Designing a minibinder against a DUF1433 protein

The target is a DUF1433 domain-containing protein from Bacillaceae.

Target sequence: MNQNNDKYDKETISKANEVTKSFIENNYKGVQSIELEEPYQSPMGAMTVDGKVNSKGGFSITINEDFTVAGISIEEGFPDEKDECKEKFCDY

Starting binder: VDDFIKNLSGARKATIRFQDEDGNLYKAIIARDGNNIYIALYKILSDGALEFVEYEVFDDVDFAELKEVKGKYSKALLELLLIQIDKLQ

This is the structural model for those sequences.
Amino acid sequence: MNQNNDKYDKETISKANEVTKSFIENNYKGVQSIELEEPYQSPMGAMTVDGKVNSKGGFSITINEDFTVAGISIEEGFPDEKDECKEKFCDY
Amino acid sequence: VDDFIKNLSGARKATIRFQDEDGNLYKAIIARDGNNIYIALYKILSDGALEFVEYEVFDDVDFAELKEVKGKYSKALLELLLIQIDKLQ
């Protein structure tokens, strides 16, 4: 991995974006579009992707070093979880 | 504390879902009203029911103190709390 303090390398960015899109598409209903911002490091060091779903529902998703999702925050306008994904993170 | 945060008029709200190290799923509801930040934390049980864990209120002066309570909240929750508190300002 490149040691740039301000950026992740291109391969890491691509994988973070893939995981974010896949997680959202597999866990939430009514996803028509996903807008992603460039991954960044949170204040505590986690890789984070911000974005919007359906041009309205804002989110932030934190991704572990093994490219699993640690958590997601959603704002007003974000779609609801699929029924089977309310008690767990569904596979992505 | 059940729906208190949900009924905060005019407050911007966010919902966090995260896993702990054992794979347990949690839900936190965060709201900002004036100088106060409200946090309600629930555990999501295997049947989808919510088990209340705790409720906390912080003011803006206490924002820097969140790092002093790292052991109270899992890292996954604290990461997203810090991001959302900035967005809610």

Every structure and binding effect described here is computed, and none has been measured.

What does L78Y/E79M do to the binder's recognition of the target? Predicted recognition suffers, so the starting sequence remains the working design. Both swaps lie in the binder's third helix. Tyrosine at 78 rests against the target's M44 just as leucine does. Methionine at 79 still meets the target's M44 and A46, but gives up the hydrogen bonds that glutamate makes to target S42 and the A46 backbone. Those missing bonds are a plausible cause, though the tyrosine could share the blame.

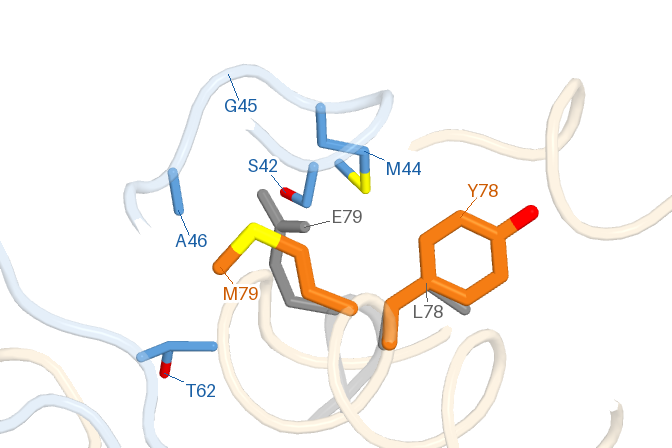
Binder swaps E79M and L78Y near target S42, M44 and A46, with old side chains gray, new ones orange and target residues blue. Each close-up shows one of several predicted models, with close polar atoms joined by dashes; a bond that most other predictions lack is treated as absent in the text.

Is R17Y/I44D/E79S/Q84N a poorer binder than the working design? Yes, it is predicted to be poorer. In the binder's first strand, Y17 keeps the backbone hydrogen bond with target I72 but loses arginine's salt bridge to target E81. In the third strand, D44 brings a negative charge close to that same glutamate, so an attraction probably gives way to a repulsion. The shorter helix residues lose hydrogen bonds too, S79 to target S42 and A46, and N84 to target E75.

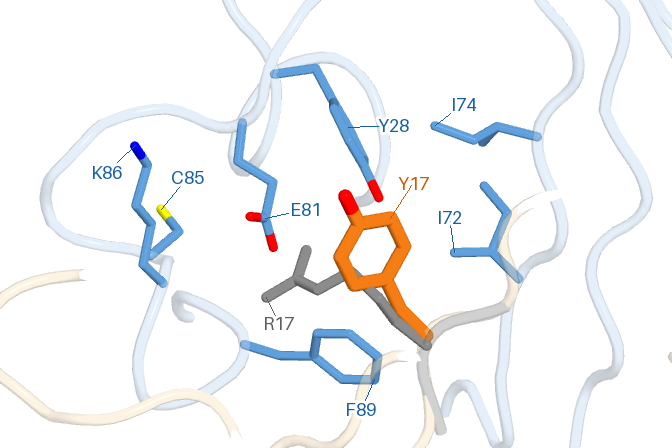
Binder swap R17Y among target I72, I74, E81 and F89.

Which way, if any, does binding move with L25R/E79H/L80S/Q84N? Predicted binding falls steeply. The binder's L80, in the third helix, lies across target S60, T62, G71 and I72, whereas the small serine only grazes T62. Binder H79 and N84 both give up hydrogen bonds. Although R25 in the second strand gains a salt bridge to target E81, the whole binder shifts, and its Q19 loses a backbone hydrogen bond with target A70. The new charge pair seems unable to offset so many losses.

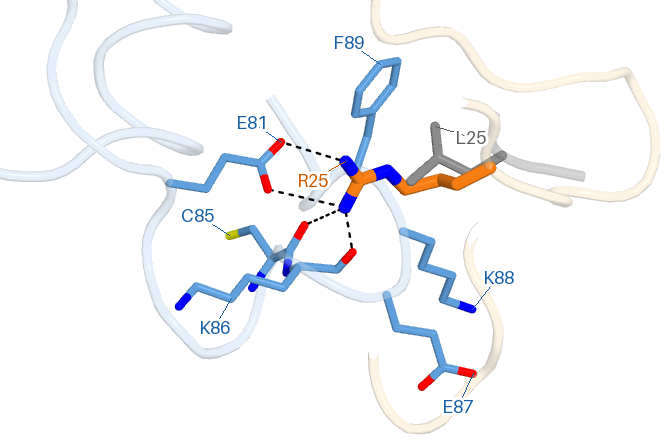
Binder swap L25R beside target E81, K86, E87, K88 and F89.

How well is the target recognised after R12K/L80Y? Much less well, according to the prediction. Binder position 12 is in a loop and makes no lasting target contact with either side chain, so suspicion falls on 80. Tyrosine there hydrogen-bonds to target T62 and the backbone of G71 and I72, but further along the helix, binder Q84 and K87 lose their links to target E75. The rigid ring may be awkward to accommodate, even with its added hydrogen bonds.

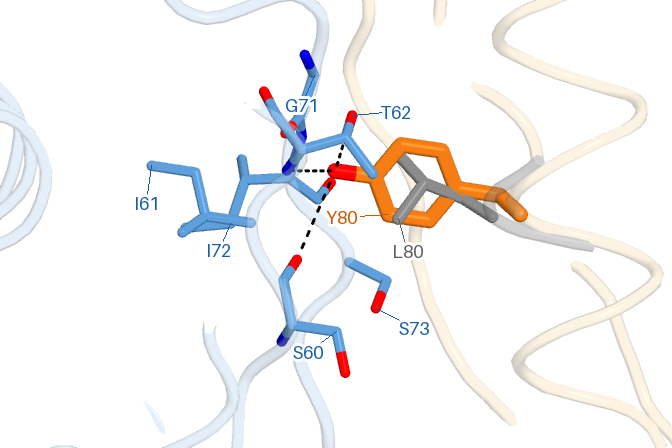
Binder swap L80Y with target S60, T62, G71, I72 and S73.

Does L78F/E79D bind less well than the working design? No, it is predicted to be equivalent, and is not kept. Phenylalanine takes over leucine's contact with target M44. The shorter aspartate still hydrogen-bonds to target S42, and finds the target backbone at M44 instead of A46. Nearby, binder I83 gains contact with target P43 while binder L82 leaves M44. This part of the target appears to accept either acid.

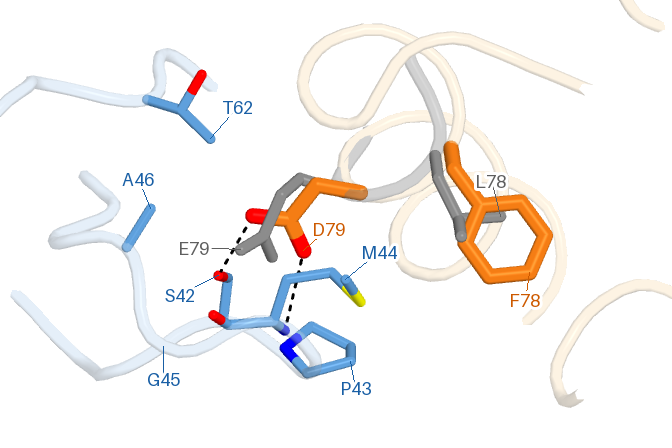
Binder swaps E79D and L78F around target S42, P43, M44 and A46.

In which direction does L25V/A76D/E79D/K87I take binding? In neither, by the computation, so the working design stands. Valine at 25 preserves leucine's contacts with target E87, K88 and F89, position 76 still only brushes target A70, and D79 bonds as before. Isoleucine at 87 gives up lysine's salt bridges to target D50 and E75 and its hydrogen bond to target S60. Those links may be worth little, as is common where water competes for charged groups, or another swap may compensate.

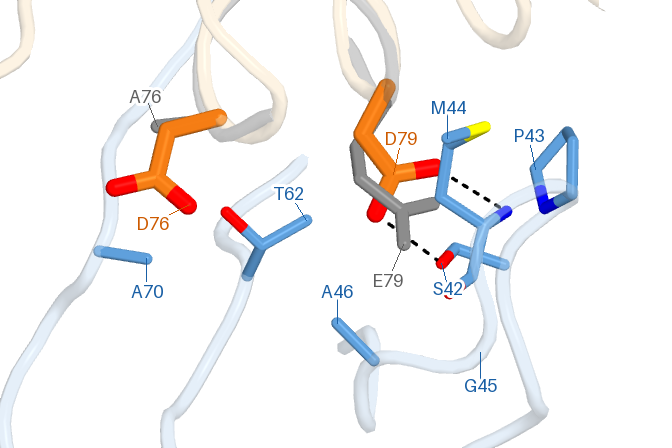
Binder swaps E79D and A76D with target S42, M44, A46 and A70.

What effect does K27R/S46E have on recognition? Predicted recognition looks essentially the same, and neither swap is carried forward. In the binder's second strand, R27 forms a salt bridge with target E81 where lysine has no regular partner. In a binder loop, position 46 only skims target E87, whether it is serine or glutamate. Binder Q84 meanwhile loses its hydrogen bond to target E75. Perhaps the new bridge adds little because binder R17 already pairs with that glutamate at 81.

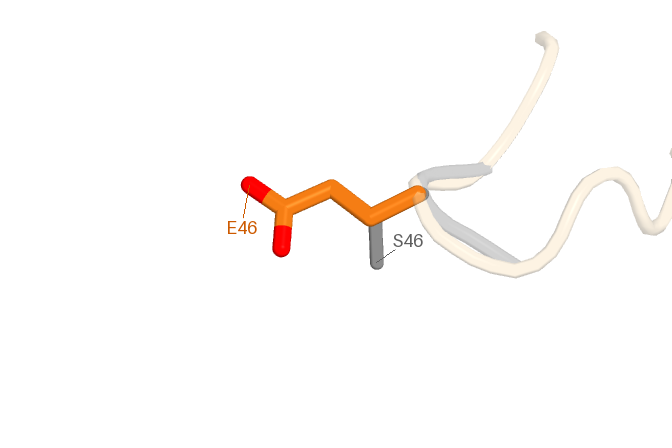
Binder swap S46E, with no target residue near enough to be drawn.

Is A14W/T15W/L25M/K87S a weaker binder than the working design? Yes, it is modelled as weaker. The tryptophans enlarge the first strand's footprint, with W14 reaching target E75 and W15 spreading from target I74 to E75 and E76. However, M25 loses contact with target E87, and S87 keeps none of lysine's interactions. Since an earlier variant tolerates the loss of binder K87, the added bulk on the strand is a reasonable suspect, though this trial does not isolate it.

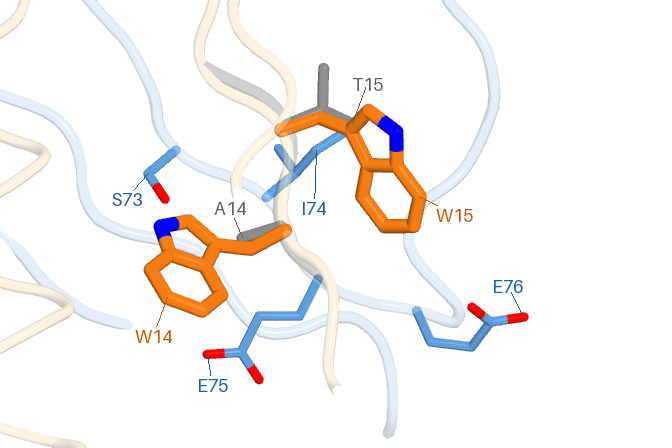
Binder swaps T15W and A14W alongside target S73, I74, E75 and E76.

Does binding go up, go down or hold steady with Q19L/E79D? Predicted binding goes up, and this becomes the working design. Leucine at 19, in the first strand, retains glutamine's backbone hydrogen bond with target A70 and its contact with target F89. Binder D79 again bonds to target S42 and the M44 backbone, and binder I83 gains target P43. A nonpolar leucine plausibly suits the phenylalanine ring better than an amide does. The two neutral trials containing E79D also point toward Q19L, but the swaps may work together.

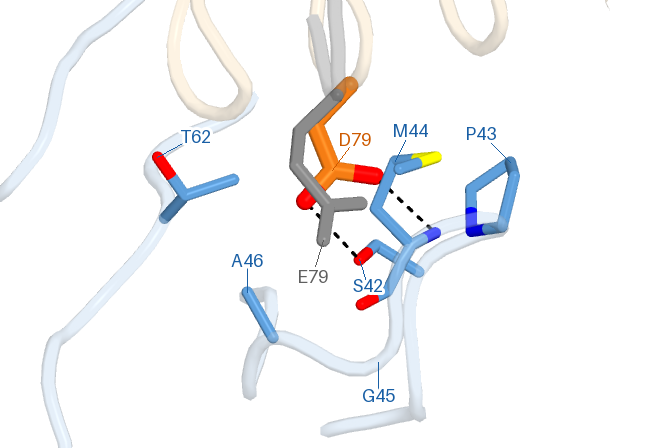
Binder swap E79D next to target S42, P43, M44 and A46.

How does T15N/G48K affect recognition of the target? It is predicted to make no real difference, and the working design is unchanged. Asparagine at 15 keeps both the backbone hydrogen bond and the contact that threonine has with target I74, as one might expect where strands pair through their backbones. In the binder's fourth strand, lysine at 48 loses glycine's faint contact with target E87, while the backbone of binder D47 gains a hydrogen bond to it.

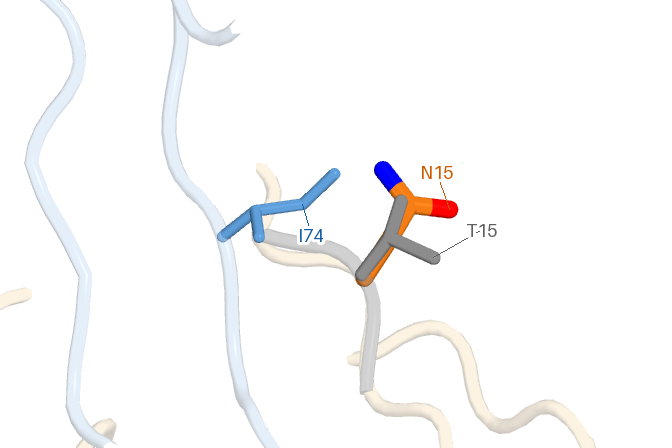
Binder swap T15N beside target I74.

Would F18L/L80R make a poorer binder than the working design? No, its predicted binding is equivalent, and it is set aside. Binder position 18, in the first strand, has only glancing contacts either way. Arginine at 80 exchanges leucine's close fit for hydrogen bonds to target S60, T62 and S73, while lying along target S60 and I61. A long, flexible side chain with several hydrogen-bond donors may offer another way to satisfy this hydroxyl-rich patch.

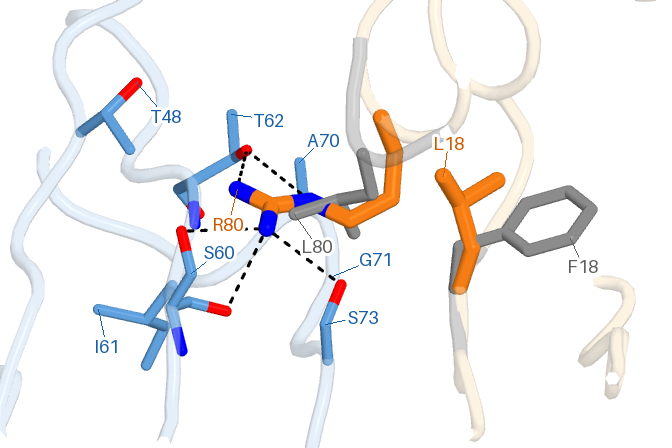
Binder swaps L80R and F18L with target S60, I61, T62, A70 and S73.

Where does K13N/T15W/K75Y/L80N send binding? Sharply downward, in the prediction. Asparagine at 80 makes a hydrogen bond to target T62 but no longer covers the surface that leucine spans. On the first strand, N13 loses lysine's marginal contacts with target E75 and E76, and W15 extends to E75. In the third helix, Y75 meets target M44 as lysine does. The result resembles the trial containing L80S, suggesting that a short polar residue serves position 80 poorly, although both come with other swaps.

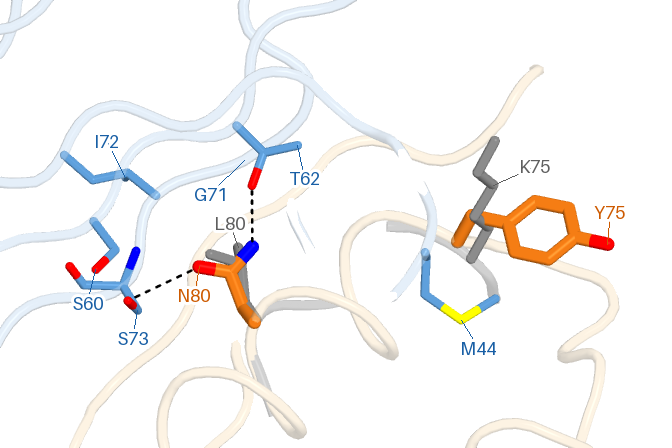
Binder swaps L80N and K75Y near target M44, S60, T62 and I72.

What happens to recognition with L25Y/D79A/L80Q/I83F? Computed recognition suffers badly. Alanine at 79 cannot make aspartate's hydrogen bonds to target S42 and M44, and Y25 loses target E87. Glutamine at 80 bonds to target S60, T62 and S73, much as the tolerated arginine does, so those bonds alone are no guarantee. The larger F83 leaves target P43 for D50, F59 and S60, possibly displacing binder K87, which loses its links to D50 and S60. Any of these changes could contribute.

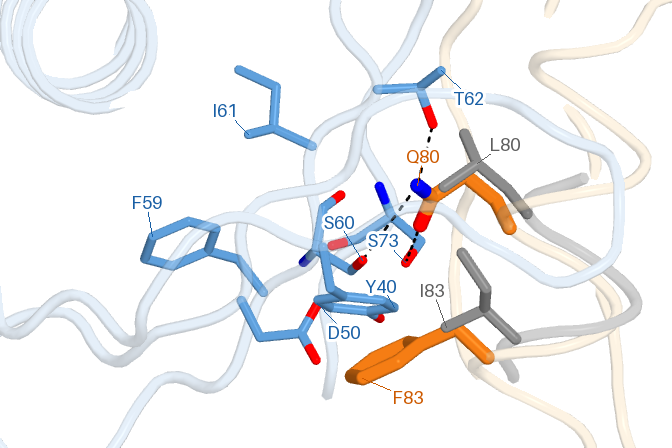
Binder swaps L80Q and I83F among target D50, F59, S60, T62 and S73.

Does R17Y/L80Y bind more weakly than the working design? Yes, it is expected to bind far more weakly. Tyrosine at 17 replaces the salt bridge to target E81 with a hydrogen bond and drops arginine's bond to the backbone of target C85. Tyrosine at 80 repeats its earlier contacts, and binder Q84 and K87 again let go of target E75. With two large predicted losses alongside different partners, L80Y looks increasingly likely to be harmful itself.

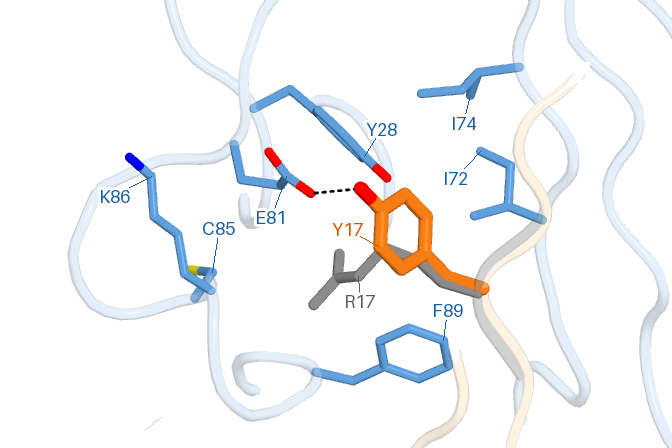
Binder swap R17Y with target I72, E81, C85 and F89.

Which way does binding shift, if at all, with K6E/S9K/A11L/K75S? Predicted binding shifts upward, and all four swaps enter the working design. Binder positions 6, in the first helix, and 9, in a loop, make no consistent target contact before or after. Leucine at 11 just reaches target E76, and serine at 75 largely withdraws from target M44. Elsewhere, binder D79 now nestles against target S42, and binder L80 against target S73. The helix may seat better, but the contacts do not clearly explain the gain.

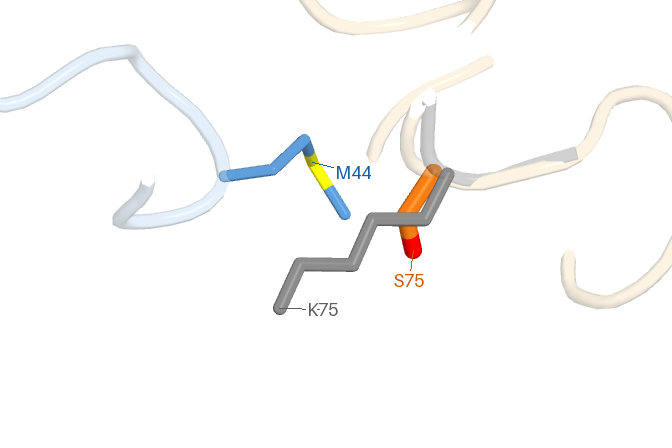
Binder swap K75S beside target M44.

What does L19Q/D79E mean for recognition of the target? Modelled recognition suffers, so the working design keeps L19 and D79. These swaps restore two starting residues. Glutamine still meets target A70 and F89, and glutamate bonds to target S42 and the backbone of M44 and A46. Elsewhere, binder L25 loses target E87 and binder Q84 its bond to target E75. The leucine and aspartate pair is thus favored in two backgrounds, though their separate shares remain unknown.

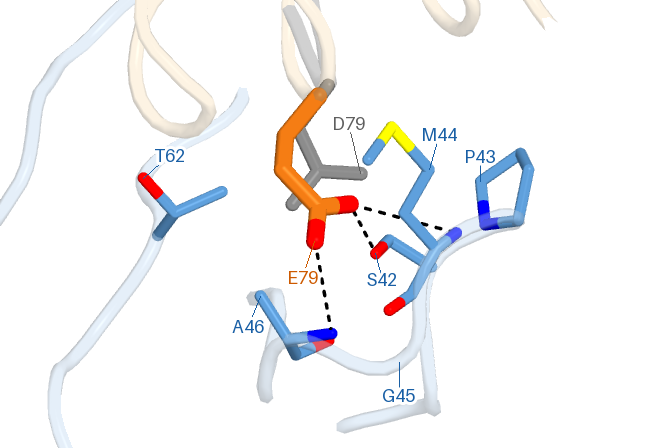
Binder swap D79E near target S42, M44 and A46.

Is R17L/L25Y a poorer binder than the working design? Yes, the prediction makes it poorer. Tyrosine at 25 keeps leucine's contacts with target E87, K88 and F89. Leucine at 17 maintains strand pairing and rests against target I72 and F89, but forfeits the salt bridge to target E81 and the hydrogen bonds to the target backbone at C85 and K88. The likeliest reading is that nonpolar contact cannot replace arginine's charged tip here.

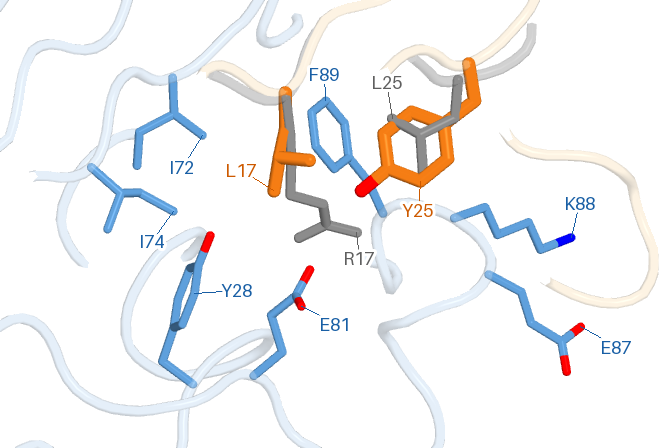
Binder swaps R17L and L25Y among target I72, E81, E87, K88 and F89.

In what direction does L11F/K13M/A14R/L80M move binding? Downward, as computed. Phenylalanine at 11 loses leucine's light contact with target E76, and M13 stays at the fringe of the interface. Arginine at 14 gains a salt bridge to target E75, while binder Q84 loses its hydrogen bond to that residue. Methionine at 80 covers most of leucine's patch but misses target G71. Its unbranched chain may fit less snugly, but four simultaneous swaps leave the cause open.

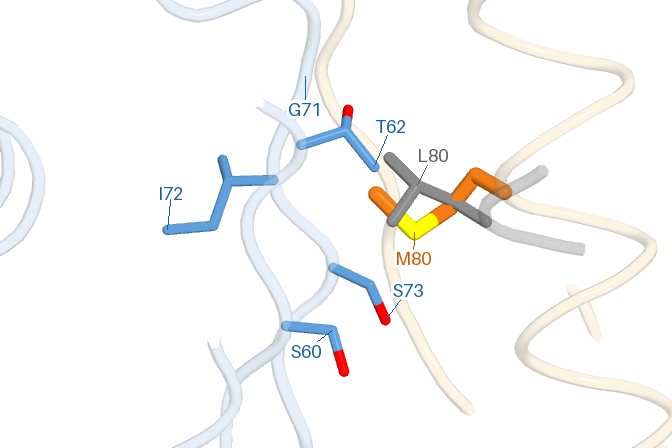
Binder swap L80M with target S60, T62, G71, I72 and S73.

How does recognition respond to A14F/T15M? It is predicted to worsen. Phenylalanine at 14 presses against target E75, which alanine does not reach, and M15 adds target E76 to threonine's contact with target I74. Target E75 also changes partners, pairing with binder R12 instead of Q84 and K87. Losing those helix links is tolerated in an earlier trial, so they are unlikely to be the whole explanation, and large side chains may simply sit poorly on this stretch of strand.

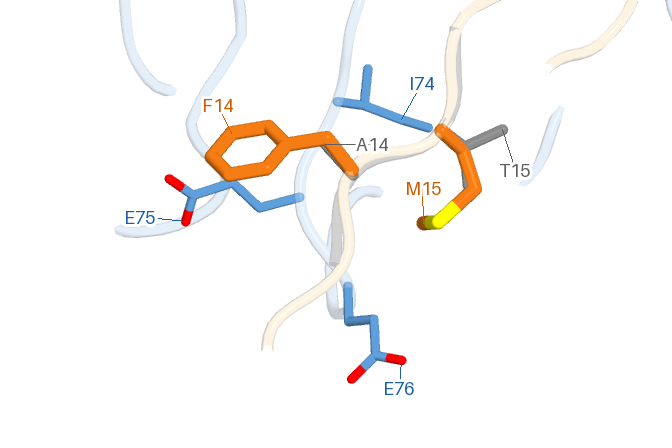
Binder swaps T15M and A14F alongside target I74, E75 and E76.

The best design overall carries K6E/S9K/A11L/Q19L/K75S/E79D. It is predicted to bind better than the start, and its interface is modelled with confidence.

Final binder: VDDFIENLKGLRKATIRFLDEDGNLYKAIIARDGNNIYIALYKILSDGALEFVEYEVFDDVDFAELKEVKGKYSSALLDLLLIQIDKLQ

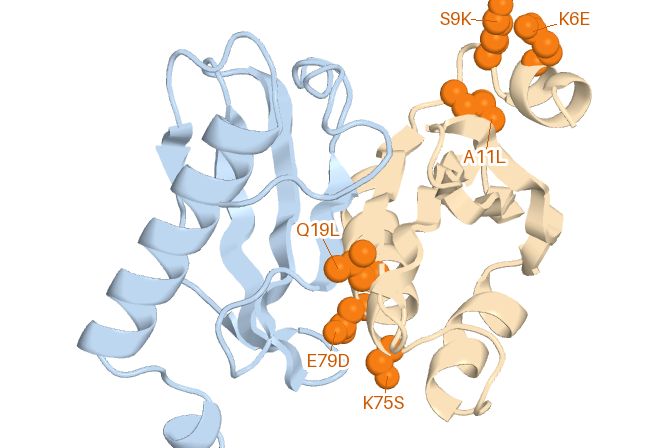
The whole final complex, with the target pale blue, the binder pale orange and side chains that differ from the start shown as orange spheres.

What, then, does this target want from a binder? The predictions favor a first strand whose backbone, at binder positions 15, 17 and 19, pairs with target I74, I72 and A70. Along it they favor a modest side chain such as threonine or asparagine at 15, arginine at 17 to meet target E81, and leucine at 19 against target F89. Binder L25 adds nonpolar contact with target E87, K88 and F89.

On the binder's third helix, the predictions favor an acid at 79 that hydrogen-bonds to target S42 and the nearby backbone, preferably aspartate in combination with L19. Nonpolar residues at 78, 82 and 83 cover target M44 and P43. Leucine at 80 spans the target's sheet around T62 and I72, with arginine the only replacement seen without a predicted loss. Binder Q84 and K87 reach target E75, although those links appear dispensable.

The predictions weigh against tyrosine or a short polar residue at binder position 80, removal of the charge at 17 or 79, and bulky residues at 14 and 15. Each of these lessons is inferred from swaps made in combination, and several of the losing variants show that gaining contacts need not improve predicted binding.